The target is an Archease domain-containing protein from Phycisphaerales.

Target sequence: MTTHVFRFRFASGVDLAEAESTLHLAILAVEGLFGEARVRMEVSYCMDAPRSALLIDGGSTVGDAVIRIFTAFLTREFGAGAFSVRRVAAATRICQRDRVSSWTAA

Starting binder sequence: SSEEERRVKDRVNEIIKKAAGNPELTEEEVLVAAAKAIRLYFRVKKGKISLEEFRREVERLKSEYSPAEAEVIREIGEVFLEALQ

Here is the predicted structure of the unmutated complex.
């Protein structure tokens, strides 16, 4: 069974709040191309703060774009050695969090 | 206001869609450039940088990117500058 959940784990030197802000920026940029409605329906994420990790549900075209842009931006901001990414089993729960979709959620 | 924020978002989205049609740019280049400009907007809104610092940072970003990417950053930066004044 193919999972579409991606787990980003960050090195101890990475501020997880900054990583989450980076994800929000990637989501907003992708919304510009695909529309907010599709992103809202197709992309979700949750934080695993005790383990310095983010889990993103990205099994669609839009979800894949978010993951690609997030990864590219993380690499530029923190360097490729600052994080790792792997697919995880479908049993790993993803909780949807509010995202910066209204541009006023800051 | 939510009306002004929606107008800003619509204008930024129009720029992103136009840039996605530019053969000199990949989708990744467009979206990363846009995300960089969007970050500066939120830093002003959160009081982390001033409007003058915003202007300087937009110019600094433009110098880090190709001419095509810099045009995306410039266009989005102008939308944000208008909204922040």
């Amino acid at each position: 069974m193919t999972t579409h959940v991606f787990r980003f784990r960050f090195a101890s030197g990475v501020d997880l709040a900054e990583a989450e802000s980076t994800l929000h920026l990637a989501i907003l940029a992708v919304e510009g191309l695909f529309g907010e409605a599709r992103v809202r329906m197709e992309v979700s994420y949750c934080m695993d703060a005790p383990r310095s990790a983010l889990l993103i549900d990205g099994g669609s075209t839009v979800g894949d774009a978010v993951i690609r842009i997030f990864t590219a931006f993380l690499t530029r901001e923190f360097g490729a050695g600052a994080f790792s990414v792997r697919r995880v089993a479908a049993a790993t729960r993803i909780c949807q969090r509010d995202r910066v979709s209204s541009w006023t959620a800051a | 206001s939510s009306e002004e924020e929606r107008r800003v978002k619509d204008r930024v989205n129009e720029i992103i869609k136009k840039a996605a049609g530019n053969p000199e740019l990949t989708e990744e280049e467009v979206l990363v450039a846009a995300a960089k400009a969007i970050r500066l907007y939120f830093r002003v809104k959160k009081g982390k940088i001033s409007l003058e610092e915003f202007r300087r940072e937009v110019e600094r970003l433009k110098s880090e990117y190709s001419p095509a990417e810099a045009e995306v950053i410039r266009e989005i930066g102008e939308v944000f500058l208008e909204a922040l004044q």

All structures and binding effects described here were computed, not measured.

## Design 1

With Lys9Phe and Lys46His in the binder, predicted binding was much weaker than for the starting sequence, the first baseline. Lys9, in helix 1, had formed salt bridges with target Glu31 and Glu36 and lain against Trp103, while Lys46, in helix 2, had touched target Ala106. Phenylalanine cannot pair with acidic residues, a plausible cost, but no reliable pose emerged.

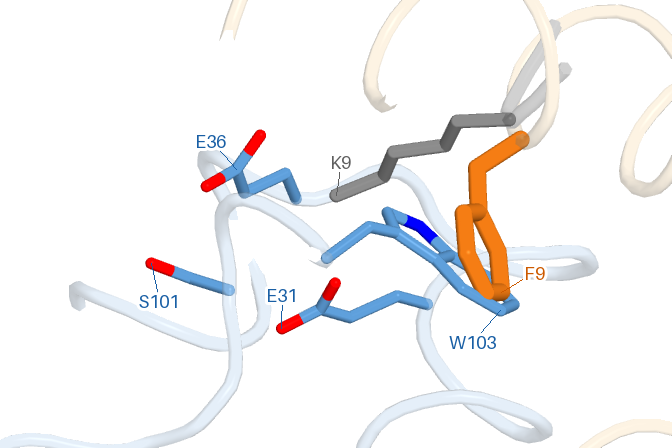
Lys9Phe (old side chain gray, new orange) overlaid on the earlier pose, with target Glu31, Glu36, Ser101 and Trp103 in blue. Each close-up shows one of several predicted models, with close polar atoms joined by dashes; the text follows the consensus of the predictions, so the two can differ.

## Design 2

Lys17Thr, Ala34Val and Lys46Leu were predicted to weaken binding greatly. Binder Lys17 had only grazed target Gly32 and Leu33, and Ala34 had grazed target Ala29. Threonine and valine branch near the backbone and suit helices less well, but without a dependable pose the cause remained unclear.

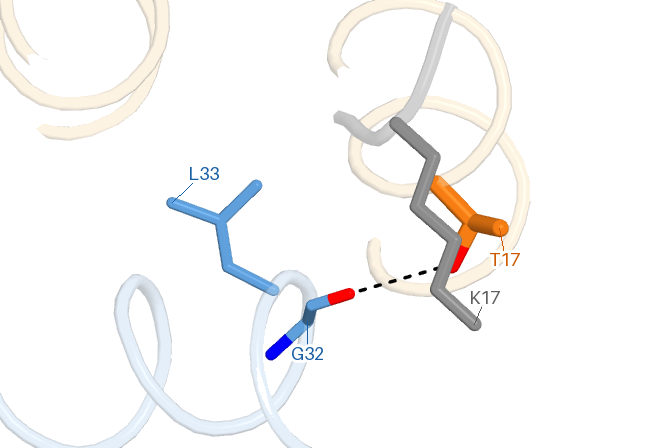
Lys17Thr near target Gly32 and Leu33.

## Design 3

The combination of Lys9Phe, Glu27Phe and Ile38Glu scored far below the baseline, and its placement was uncertain. In helix 2, Glu27 had paired with target Arg68, and Ile38 had rested on target Leu25 and Trp103. Besides removing charged partners, the changes put an acid where a nonpolar side chain had met a nonpolar surface.

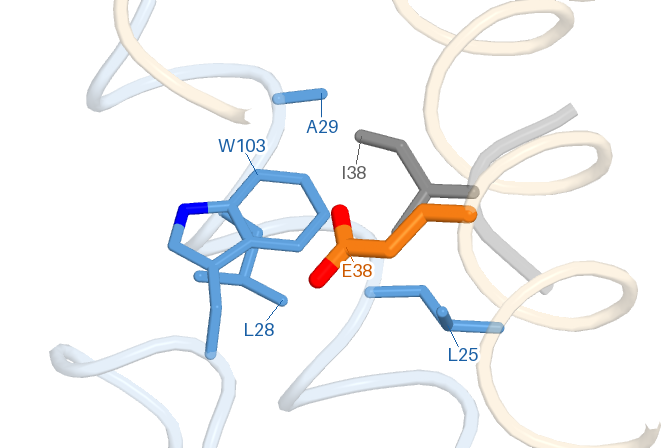
Ile38Glu overlaid on the earlier pose, with target Leu25, Leu28, Ala29 and Trp103.

## Design 4

Glu5Gln and Ile16Val, both in helix 1, were expected to reduce affinity sharply. Glu5 had contacted target Ser102 and Thr104, and Ile16 had covered target Gly32 and Leu33. The shorter valine might not reach that shallow surface, although no trustworthy pose was available to check this.

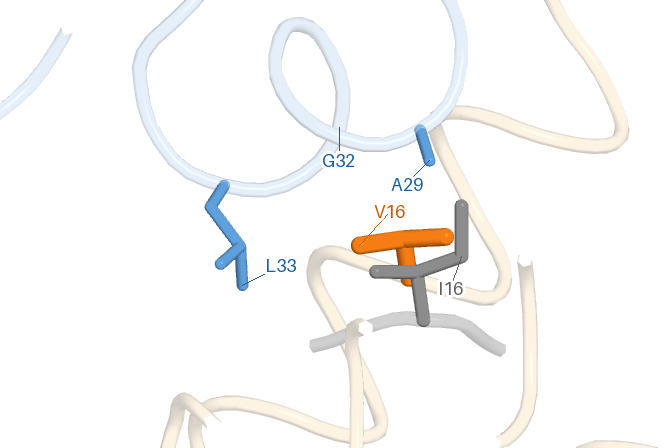
Ile16Val beside target Ala29, Gly32 and Leu33.

## Design 5

Predicted binding was weaker with Glu28Arg, Arg39Glu and Tyr41Ala, all in helix 2, and the pose shifted. Glu28 had lain against target Ile69 and Ala72, whereas arginine sat near the like-charged target Arg68. Glu39 traded the salt bridge with target Glu77 for one with Arg76, and Ala41 lost tyrosine's contact with target Trp103. Repulsion and lost aromatic packing may have outweighed the new pairing.

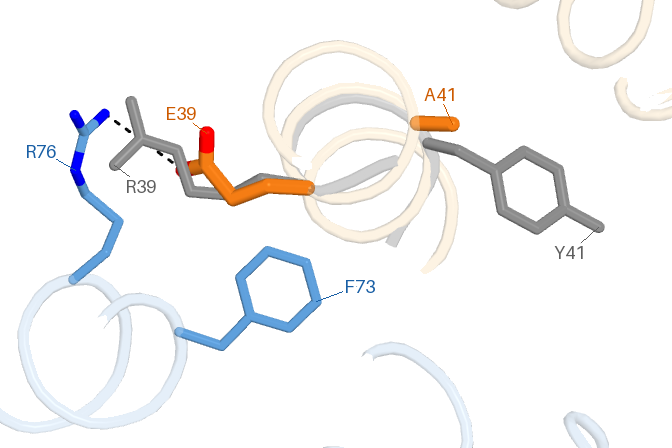
Arg39Glu and Tyr41Ala, with the old binder overlaid on the new pose, near target Phe73 and Arg76.

## Design 6

Lys9Glu, Glu28Asp and Leu31Ile scored far below the baseline and gave no reliable pose. Binder Leu31, in helix 2, had nestled among target Ala29, Val30, Leu33 and Ile69, where isoleucine's different branching might fit poorly. Lys9Glu also placed a negative charge at a position that had faced target glutamates.

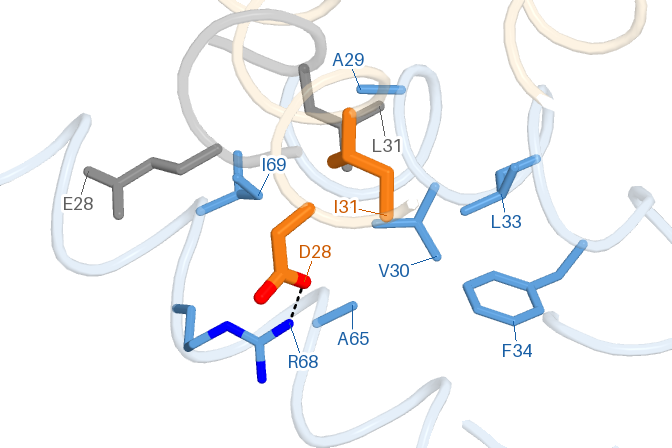
Leu31Ile and Glu28Asp with target Ala29, Val30, Leu33, Ala65, Arg68 and Ile69.

## Design 7

Ile38Pro, Phe42Met and Phe80Tyr were predicted to weaken binding substantially. Pro38 touched target Leu28 instead of Leu25 and Trp103, and proline probably strained helix 2. Met42 kept phenylalanine's contacts with target Trp103 and Ala106 but exchanged Leu28 for Leu25. Binder residue 80, in helix 4, lost contact with target Trp103, as did Tyr41, suggesting looser packing around that ring.

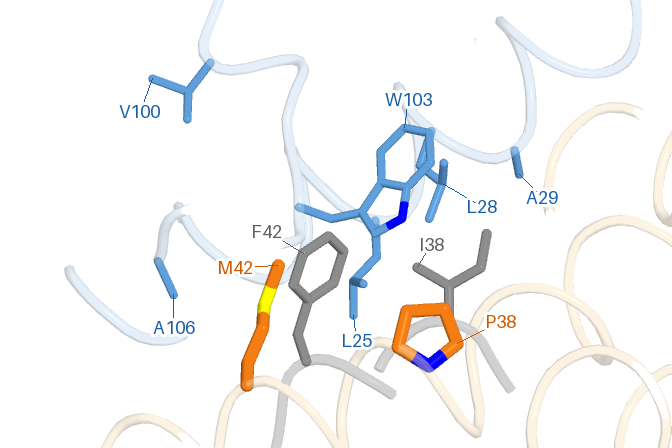
Phe42Met and Ile38Pro among target Leu25, Leu28, Ala29, Trp103 and Ala106.

## Design 8

Glu5Arg, Leu31Ile and Ala34Glu together were expected to reduce affinity greatly, and the binder could not be placed with confidence. Leu31's hydrophobic fit was again altered, and a larger, charged side chain replaced Ala34 beside target Ala29. Either could have disrupted the close approach of helix 2.

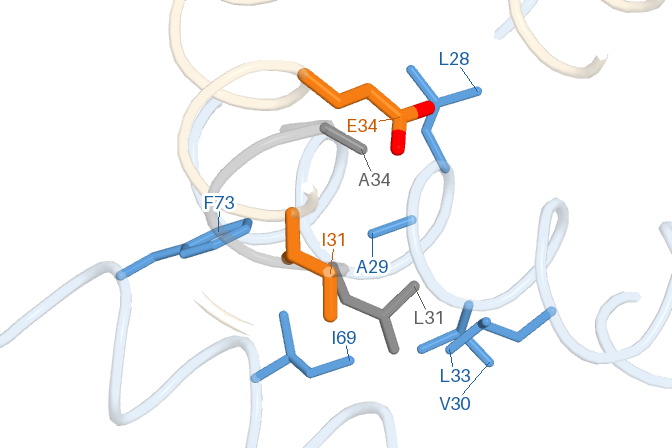
Leu31Ile and Ala34Glu with target Leu28, Ala29, Val30, Leu33, Ile69 and Phe73.

## Design 9

With Leu31Glu and Ile38Lys, predicted binding was far weaker. Both binder positions had met nonpolar target side chains, around Leu33 and Leu25 respectively. Burying charges without partners is costly, which could explain why no credible pose was found.

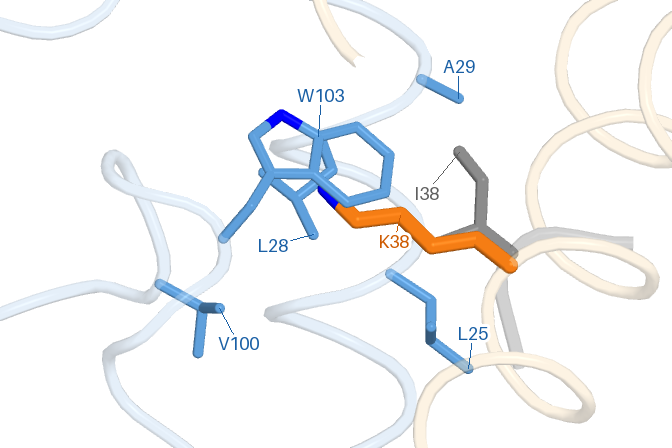
Ile38Lys overlaid on the earlier pose, with target Leu25, Leu28, Ala29, Val100 and Trp103.

## Design 10

Glu5Arg, Ile16Lys and Phe42Leu scored far below the baseline, with no dependable pose. Lysine brought charge to the position covering target Gly32 and Leu33, and leucine removed the ring that had met target Leu28, Trp103 and Ala106. The effect of the charge reversal at binder position 5 could not be separated from these.

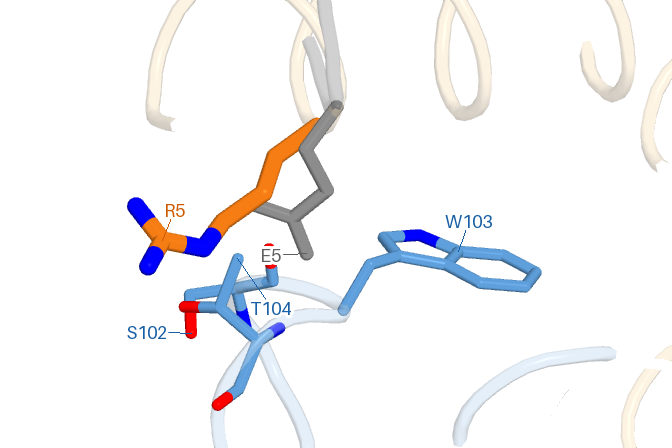
Glu5Arg overlaid on the earlier pose, beside target Ser102, Trp103 and Thr104.

## Design 11

Lys17Asp and Phe42Met were predicted to weaken binding severely. Binder residue 17 remained marginal, brushing target Gly32. Met42 touched target Leu25 but lost Leu28, Trp103 and Ala106, and binder Ile38 also lost Trp103. A flexible methionine apparently filled this region less well than a flat ring.

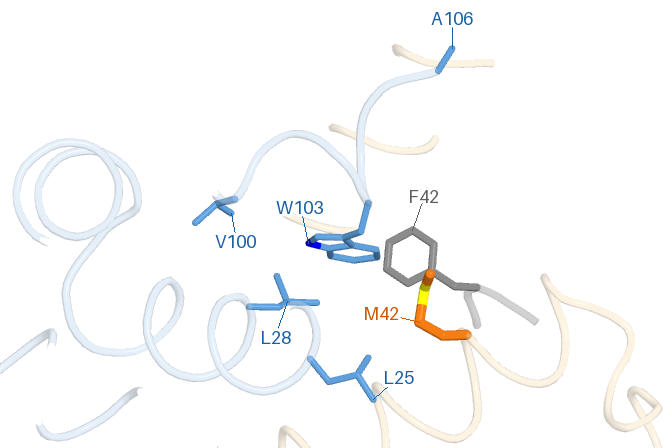
Phe42Met with target Leu25, Leu28, Val100, Trp103 and Ala106.

## Design 12

With Asn13Asp and Lys48Met, predicted binding was stronger, and both changes entered the baseline. Residue 13, in helix 1, touched target Gly32 before and after, while loop residue 48 made no consistent target contact in either form. Binder Val8 gained target Trp103 and Ile16 gained Ala29, but the Lys9 bridge to target Glu36 and the Ile38 contact with Trp103 disappeared. These contacts did not clearly explain the gain.

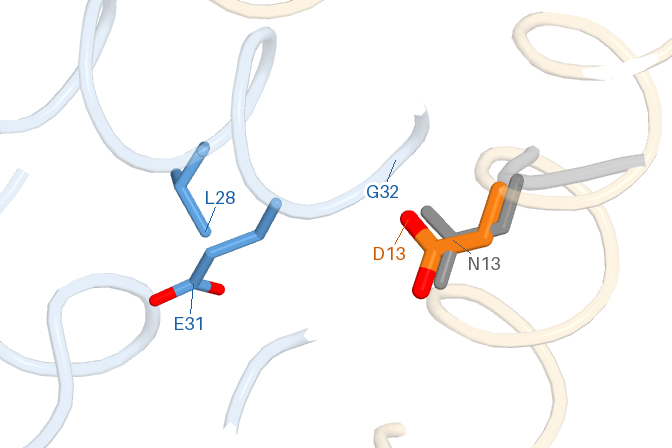
Asn13Asp near target Leu28, Glu31 and Gly32.

## Design 13

Val8Thr, Val32Leu and Ile38Tyr were expected to enhance affinity, and all were carried into the baseline. Thr8 preserved valine's contact with target Trp103. In helix 2, Leu32 reached target Ile69 and Ala72, where valine had touched Arg76. Tyr38 kept target Leu28 and exchanged Leu25 for Trp103, although binder Phe80 lost that tryptophan. The larger side chains plausibly covered the hydrophobic surface better, but no change was tested alone.

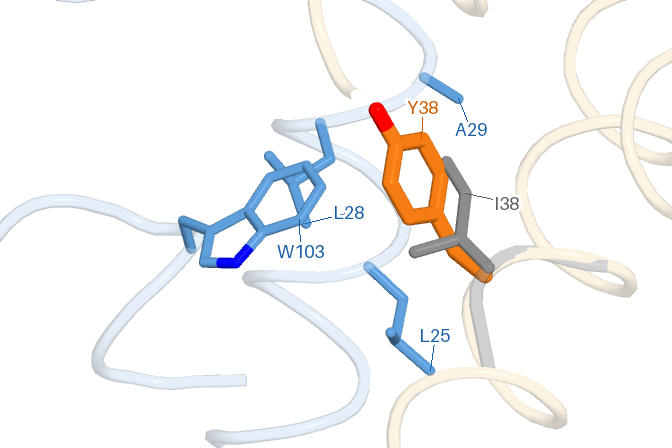
Ile38Tyr with target Leu25, Leu28, Ala29 and Trp103.

## Design 14

Glu27Lys, Arg39Leu and Tyr65Met scored about level with the baseline and were not retained. Lys27 still touched target Leu33 but lost the bridge to Arg68. Leu39 kept target Leu25 and Phe73 but lost Glu77, which binder Arg43 took up, perhaps in compensation. Binder loop residue 65 gave up only a faint contact with target Arg76.

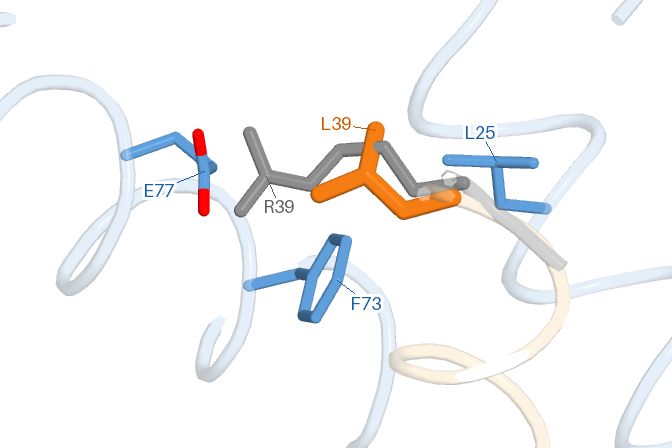
Arg39Leu beside target Leu25, Phe73 and Glu77.

## Design 15

Glu5Ile, Glu28Trp and Leu32Tyr left predicted binding essentially unchanged, so the baseline stood. Ile5, like the glutamate, touched target Trp103. Trp28 added target Arg68 to its Ile69 contact, and Tyr32 kept Ala72 while exchanging Ile69 for Phe73. Binder Lys9 regained target Glu36, but Glu27 lost its bridge to Arg68 and Leu31 lost Ala29, so gains and losses may have cancelled.

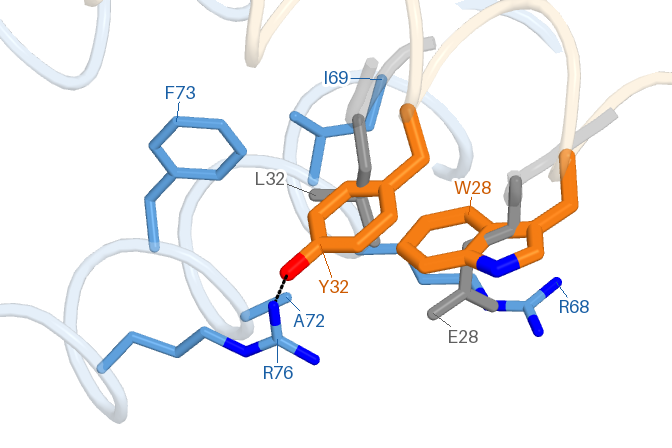
Leu32Tyr and Glu28Trp with target Arg68, Ile69, Ala72, Phe73 and Arg76.

## Design 16

Lys9Arg, Glu27Arg and Phe42Met were expected to reduce affinity sharply, and no reliable pose resulted. Arginine preserved the charge that had paired with target Glu31, though with a bulkier tip. Charge reversal at binder position 27 had been tolerated in design 14, so losing the Phe42 ring or reshaping residue 9 seemed the likelier cause.

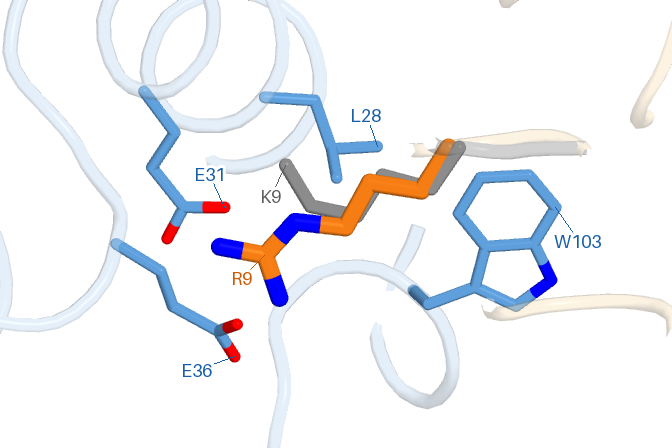
Lys9Arg overlaid on the earlier pose, with target Leu28, Glu31, Glu36 and Trp103.

## Design 17

With Glu5Arg and Arg39Ser, predicted binding was about the same, and the baseline was kept. Arg5 maintained the contact with target Trp103. Ser39 still touched target Phe73 but lost Leu25 and the bridge to Glu77. That bridge thus appeared dispensable, and Glu5Arg was probably not the main liability in designs 8 and 10.

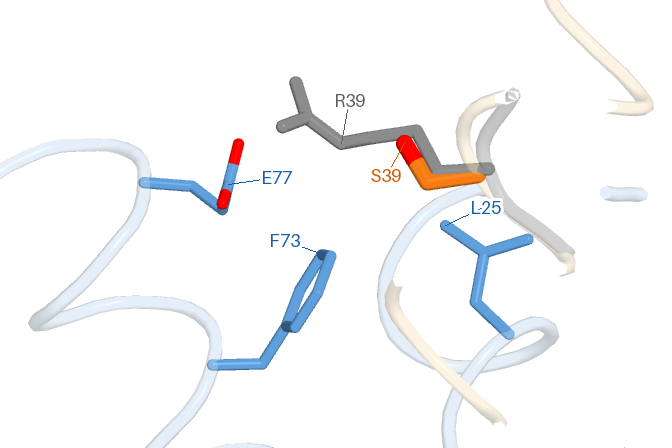
Arg39Ser near target Leu25, Phe73 and Glu77.

## What the predictions favor

Design 13 was the best overall, with a confidently modelled interface and much stronger predicted binding than the start. It carried Val8Thr, Asn13Asp, Val32Leu, Ile38Tyr and Lys48Met.

Final binder sequence: SSEEERRTKDRVDEIIKKAAGNPELTEEEVLLAAAKAYRLYFRVKKGMISLEEFRREVERLKSEYSPAEAEVIREIGEVFLEALQ

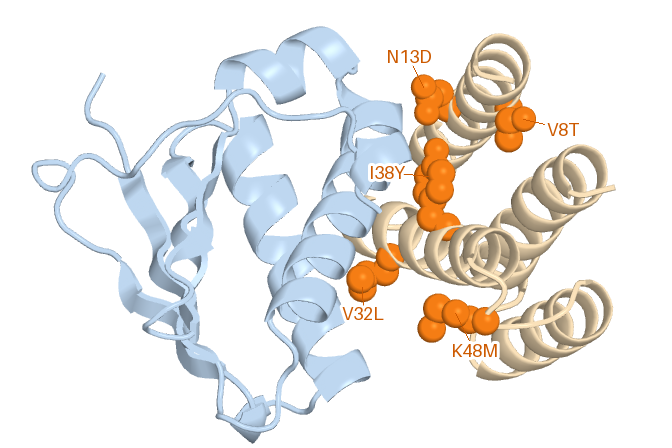
The final complex, with the target pale blue, the binder pale orange and side chains differing from the start as orange spheres.

Because changes always came in groups, preferences at single positions were inferred. The predictions favored a hydrophobic face on binder helix 2: leucines at 31 and 32 against the target patch spanning Ala29, Val30, Leu33, Ile69 and Ala72, and aromatic rings at 38, 41 and 42 around target Trp103. Helix 1 completed the interface with Ile16 over target Gly32 and Leu33, and Lys9 paired with target Glu31. Every design that replaced binder Lys9, Ile16, Leu31 or Phe42, even conservatively, scored far lower.

Binder positions 5, 27, 28 and 39 accepted some quite different side chains, and the salt bridges to target Arg68 and Glu77 appeared optional. The predictions argued against charges at binder positions 16, 31 and 38, proline within helix 2, anything larger than alanine at 34, and loss of the ring at 42.